The target is nucleoid-associated protein LBUL_1514 from Lactobacillus delbrueckii subsp. bulgaricus.

Target sequence: MSKRPAFPGMGGMNMQQMMKQAKKLQEQMAKEQENITTQEFTGKAADDMVVATFTGDRTLKSLFIKPEAIDPDDPDMLEDLVIDAVNKGLKQIDQATQQSLGKYTKGLM

Starting minibinder: MSLIDYLEEVKPELGSDSVSITERFLLMLMALNLAKNSEDDEVVEEVKSIFKDLYEFVEKNKEKMNHFQKFFFLILIKQFKKFLKSKEQ

Predicted starting complex, target first:
């Protein structure tokens, strides 16, 4: 997918044309954001003992816990696995969002 | 259109209700890109002024922003800091 944020020459554009370009880029970004929002992202702890599934809007959709992770004598283990799975899932969303935005910000380097 | 003319036109648009949050961020990104190689102090000060206005807008509207817009603004902050650094010795 090609990069989009390169400007045309300023000598041929007025502010109205620049606003039109910004609206066009905004529409492309909104489409990418909607794609991320509807995607599912998983965080997995300890060989899939706990799997947290999010939608890209950062909503926790489901939490799968293997019976082997449930030890009444050691509830702290389950708490740690859940925290790990959740944080990993949120990190996957952050990474996808940053990769999507990178298309528009690289031209500033 | 000169660069300073463009920057002077961008500033009121950042305060306009007709411009979406994402459009404001794109206008700021365009301004930073156009000004990155300028050594004109007036251009640099105008970019600082424009970013300050955008920052204030974001602080007032933060709860209306989705997660994509919040991350975009974090990238804009990084790019603005890079711009400022490039204008220091």

Every structure and outcome here is computed, and none has been measured at the bench.

The first mutant, N33K with F68Y, is expected to be a much stronger binder. Binder F68 already lies against target M29, Q33, T97 and L101. Tyrosine keeps those contacts, reaches target I36 and hydrogen-bonds to S100, suggesting that this site suits a ring with a polar tip. Binder position 33 touches target L108 before and after. Neither substitution is tested alone, and both enter the baseline.

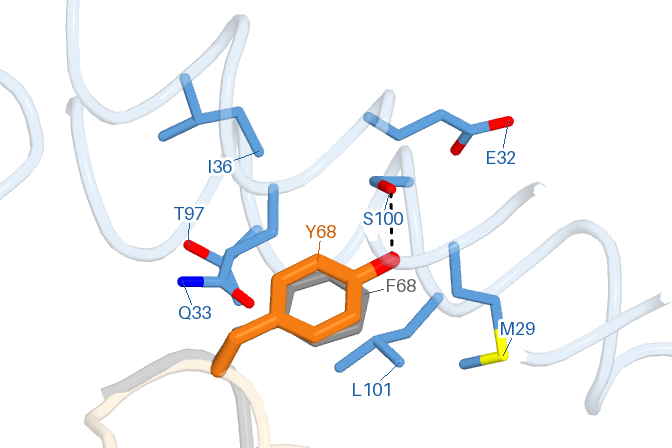
F68Y, with the old side chain gray, the new one orange, and target residues including M29, Q33, S100 and L101 in blue. Throughout, dashed lines are the polar contacts of just the one model drawn; some don't hold up in repeat predictions, and the text doesn't count them.

With L27M and Q79P, predicted binding is reduced. Binder position 27 keeps target M19 but loses M15, which also slips away from binder V10 and E13. Proline still meets target L108 and M109, although its missing backbone NH may strain helix 4. The baseline stays.

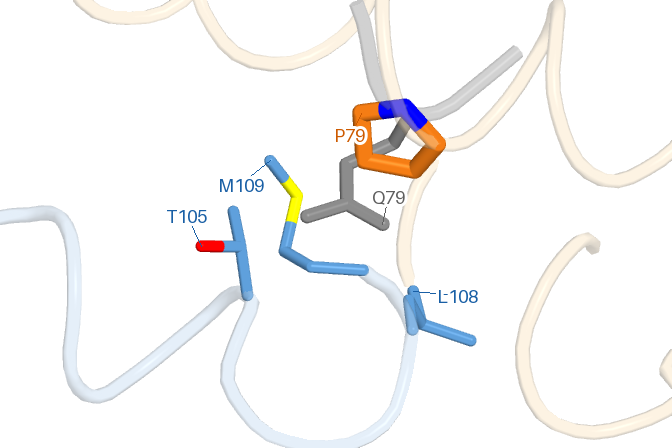
Q79P beside target T105, L108 and M109.

E9Q plus Y68W underperforms badly in silico and is dropped. Binder position 9 retains target M15. Tryptophan keeps the tyrosine's neighbours and adds target E32, but the hydrogen bond to S100 disappears, as do those from binder H67 to target R58 and D94. The larger ring may upset the local polar geometry.

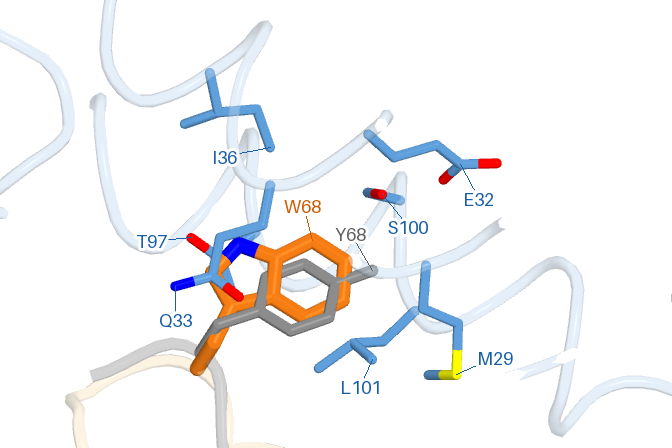
Y68W among target M29, E32, Q33, I36, T97, S100 and L101.

Combining E13F with F72K is predicted to be very harmful, so neither is kept. The binder cannot be placed reliably, leaving only the old contacts to interpret. Binder E13 touches target M15, while binder F72 sits against target M29, L101 and T105. Burying a charge in that largely nonpolar patch is a plausible cause.

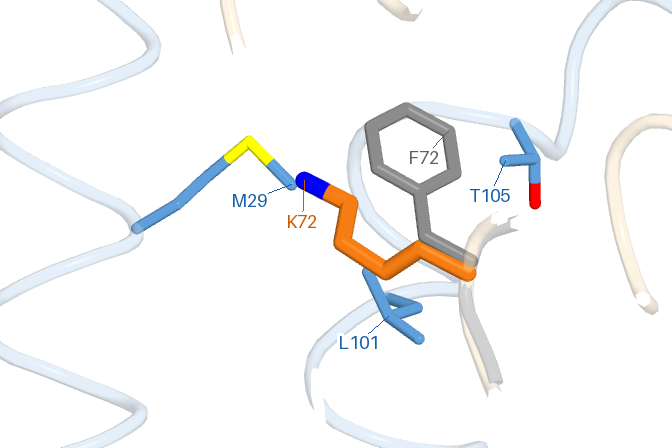
F72K laid onto the earlier design's pose, with target M29, L101 and T105.

The Y6L, L34E mutant outperforms the baseline in silico. Binder Y6 has no consistent partner in the baseline, whereas leucine meets target N14, M15 and M18. Binder position 34 gives up target M18 and only grazes G12 and M13, and binder K33 gains a hydrogen bond to the target's G107 backbone. Leucine may fit the methionines better, but the credit cannot be divided. Both substitutions are carried forward.

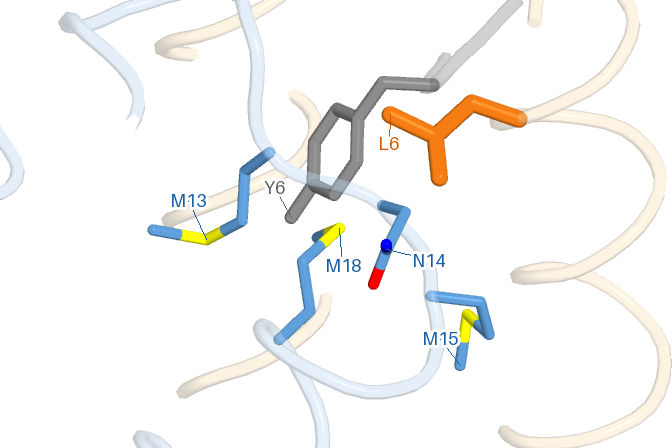
Y6L next to target M13, N14, M15 and M18.

Y68N with F71H is expected to be a far weaker binder and is discarded. Asparagine hydrogen-bonds to target Q33 and touches T97, but abandons M29, I36, S100 and L101. Histidine keeps target Q98 and L101 while losing D94 and T97. The new hydrogen bond apparently cannot replace the broad coverage of the original rings.

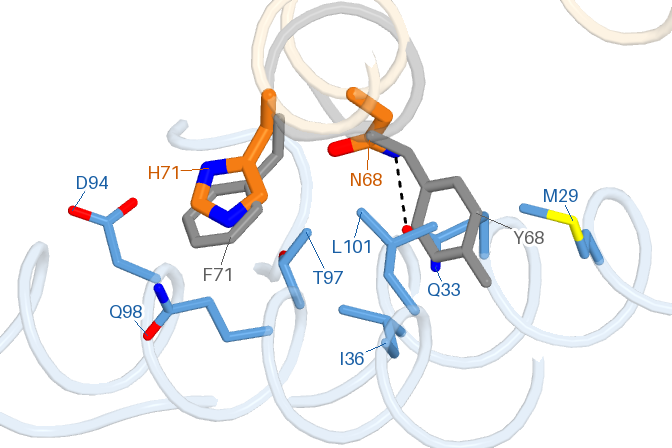
Y68N and F71H facing target M29, Q33, I36, D94, T97, Q98 and L101.

Predicted binding is essentially unchanged by E13K and S16D, and the baseline is retained. Lysine keeps target M15 and adds M19, while binder loop position 16 makes no lasting contact either way. Tolerance of the charge reversal suggests that position 13 touches methionine mainly through the hydrocarbon part of its side chain.

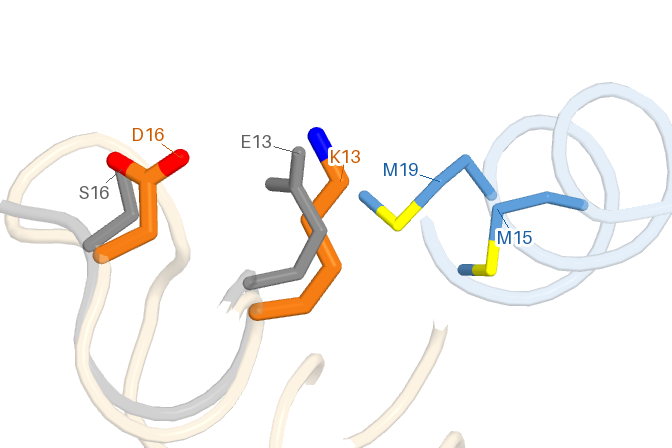
E13K and S16D, shown with target M15 and M19.

E9Q together with M30L is predicted to be harmless, though it offers no clear gain and is not adopted. Glutamine still touches target M15. Leucine preserves the methionine's contacts with target M18, Q21 and A22, losing L108. One medium-sized hydrophobic residue seems able to stand in for another here.

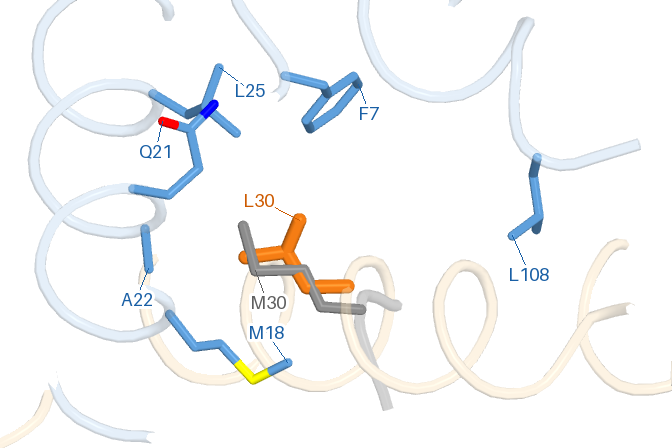
M30L amid target F7, M18, Q21, A22, L25 and L108.

The V10M, M30F mutant performs about level with the baseline in silico and does not replace it. Binder position 10 holds on to target M15 and M18. Phenylalanine keeps target M18 and A22, trading Q21 and L108 for F7, P8 and L25. Gains and losses here and elsewhere may simply cancel.

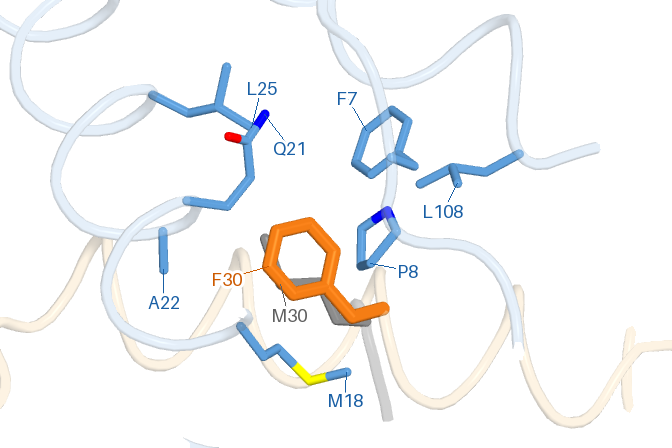
M30F with target residues including F7, P8, M18, A22 and L25.

M30K with F71I is expected to hurt and is set aside. Lysine leaves target Q21, A22 and L108, lying instead along M13, M18 and M109, perhaps because its charge is unwelcome in the original site. Isoleucine at binder position 71 loses target Q98, which could also contribute.

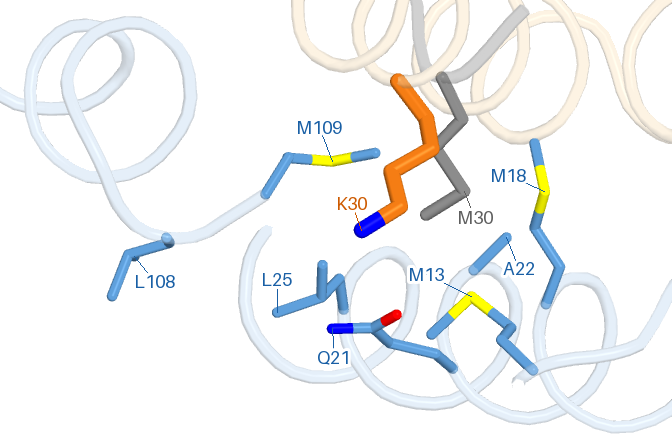
M30K near target M13, M18, Q21, A22, L108 and M109.

Introducing V10A and E34D lowers predicted binding, so the baseline stands. Both side chains get shorter: alanine reaches target M15 but no longer M18, and aspartate loses the glutamate's faint touch on target G12 and M13. Binder E9 also parts from target M15. Thinner coverage of the methionines is a reasonable explanation.

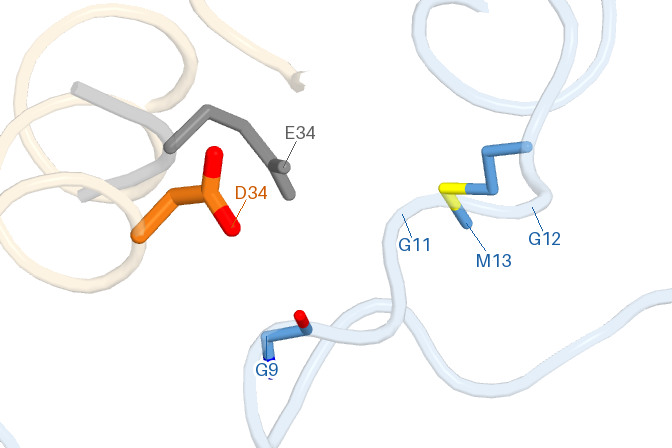
E34D alongside target G9, G11, G12 and M13.

For M30W and F72V, predicted binding is sharply reduced, and both are rejected. Despite its size, tryptophan keeps only target M18 and L108, losing Q21 and A22. Valine retains target L101 but falls short of M29 and T105. Excess bulk at binder position 30, too little reach at 72, or both could be responsible.

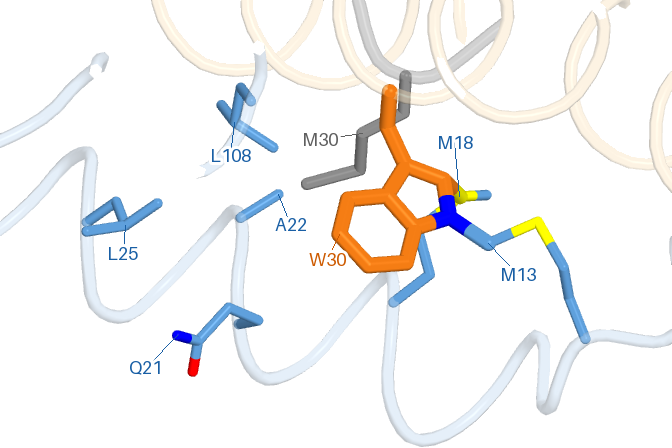
M30W with target M13, M18, Q21, A22, L25 and L108.

The L6F, L27F mutant underperforms in silico and is not kept. Binder F6 touches target M18 but loses N14 and M15, while binder F27 loses target M18 and keeps M15, M19 and A22. The hydrogen bond from binder K33 to target G107 also goes. Rigid rings may fit among these methionines less easily than leucines do.

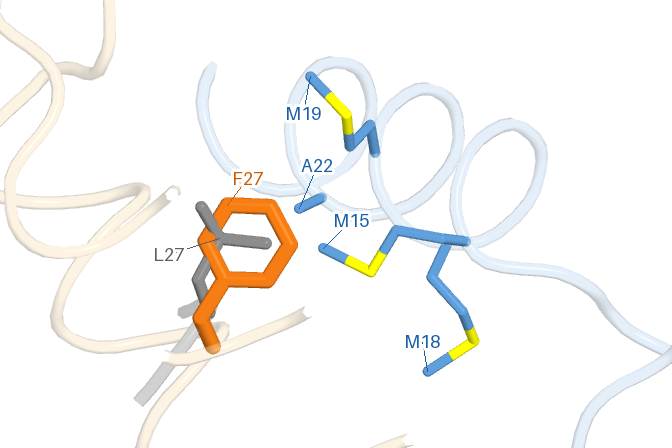
L27F against target M15, M18, M19 and A22.

L26R plus E34Q is expected to hurt severely and is discarded. No dependable arrangement of the complex emerges. In the baseline, binder L26 nestles against target A22, L25, Q26 and M29, whereas binder E34 is peripheral. That makes arginine the likelier culprit, since it brings length and charge into the middle of the interface.

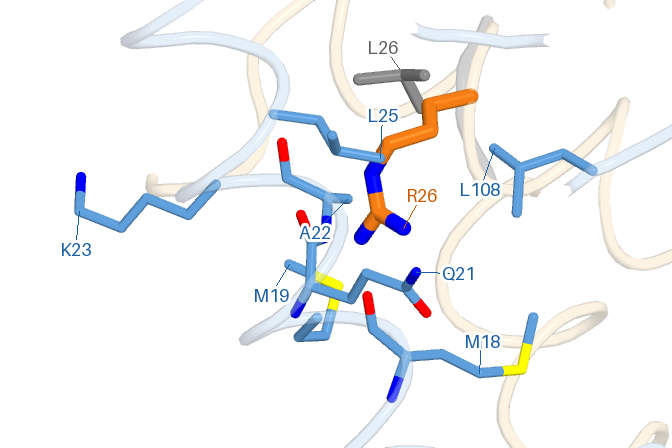
L26R laid onto the earlier design's pose, with target residues including M19, A22, K23 and L25.

E23W and M30Q give what is expected to be a much weaker binder, leaving the baseline in place. Binder E23 lies by target K23 and Q26, but tryptophan moves to target M15, M18, M19 and A22, and the binder repositions. Glutamine exchanges all of the methionine's partners for target M13. The tryptophan may be competing for a patch that binder L27 already covers.

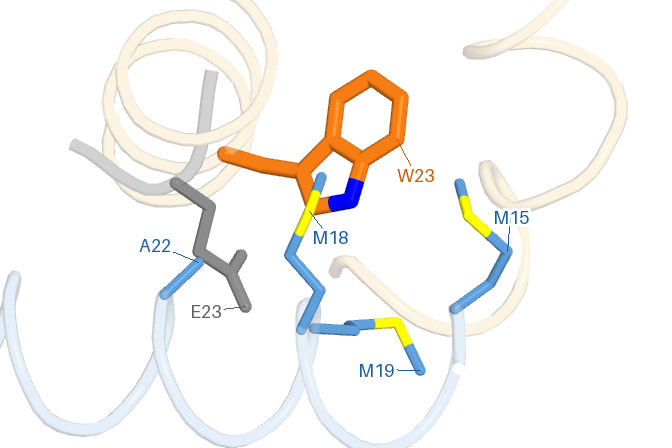
E23W with target M15, M18, M19 and A22, the old binder laid onto the new pose.

L27F paired with K33S is predicted to be harmful and is dropped. This time phenylalanine keeps all the leucine's partners. Serine hydrogen-bonds to the backbone of target L108, replacing the lysine's bond to G107 and its packing against L108. The long lysine may be useful, but L27F appears in another weakened prediction and cannot be cleared.

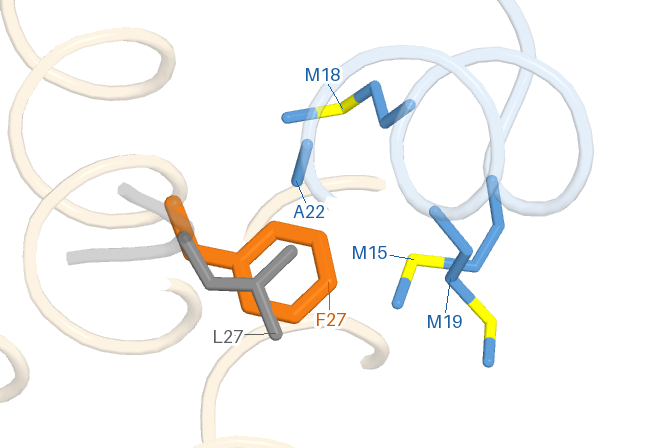
L27F surrounded by target M15, M18, M19 and A22.

Predicted binding falls with L27V and Q69K, so neither is adopted. Valine holds only target M19, giving up M15, M18 and A22. Binder position 69, previously without a stable partner, gains a hydrogen bond to target Q33. That addition at the edge apparently fails to offset the lost hydrophobic contact.

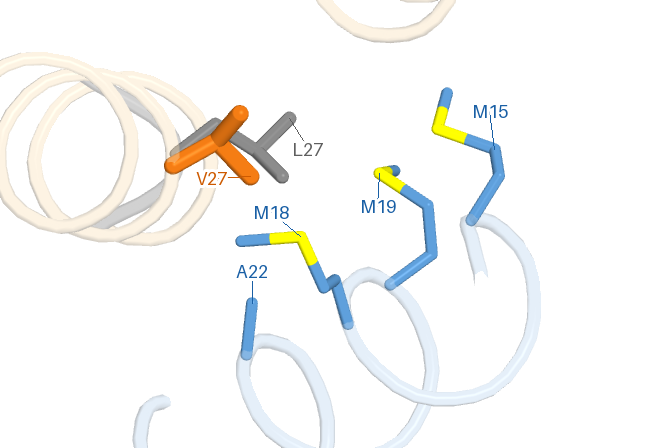
L27V opposite target M15, M18, M19 and A22.

The L6K, Q69W mutant underperforms by a wide margin in silico and is rejected. Lysine loses the leucine's hold on target N14, M15 and M18, while tryptophan finds target M29 and Q33. The binder settles differently, with its E9 and V10 also leaving target M15. Either a charge beside the methionines or the new bulk on helix 4 could drive the move.

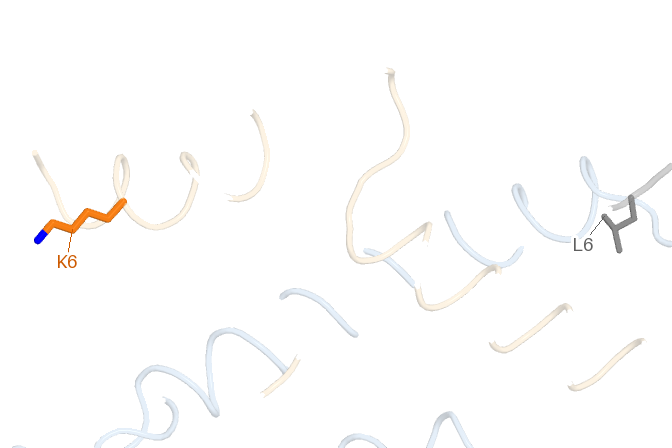
L6K with the old binder laid onto the new pose and no target residue near enough to draw.

The best design overall carries Y6L, N33K, L34E and F68Y. It is expected to be a much stronger binder than the start, and its interface is predicted with confidence.

Final sequence: MSLIDLLEEVKPELGSDSVSITERFLLMLMALKEAKNSEDDEVVEEVKSIFKDLYEFVEKNKEKMNHYQKFFFLILIKQFKKFLKSKEQ

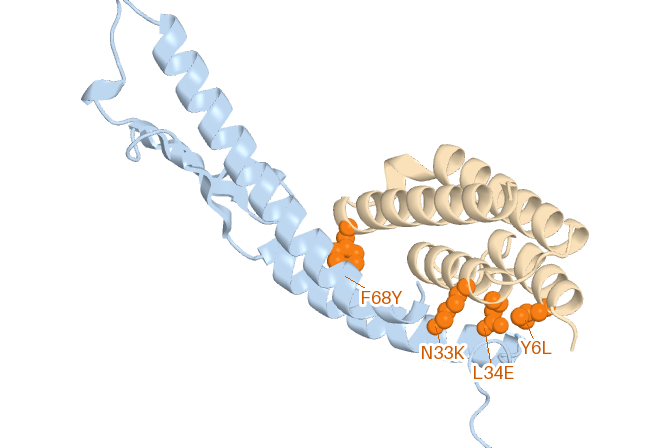
The final complex, with the target pale blue, the binder pale orange and side chains that differ from the start as orange spheres.

The predictions favor a binder that covers the target's methionine-rich surface with well-fitted hydrophobic side chains. Binder L6, V10 and L27 gather around target M15 and M18, and binder L26 continues the coverage toward target L25 and M29. Binder position 30 accepts methionine, leucine or phenylalanine, while positions 9 and 13 tolerate changes in charge.

On helix 4, the predictions favor aromatics at binder positions 68, 71 and 72, around target M29, T97 and L101, with tyrosine at 68 supplying a hydrogen bond to target S100. Lysine at binder position 33 appears to suit target G107 and L108.

The things to avoid are positive charge at binder positions 6, 26, 30 and 72, tryptophan at 23, 30 and 68, smaller side chains at 10, 27, 68, 71 and 72, and proline in helix 4. Because the substitutions come in pairs, each of these preferences is an inference.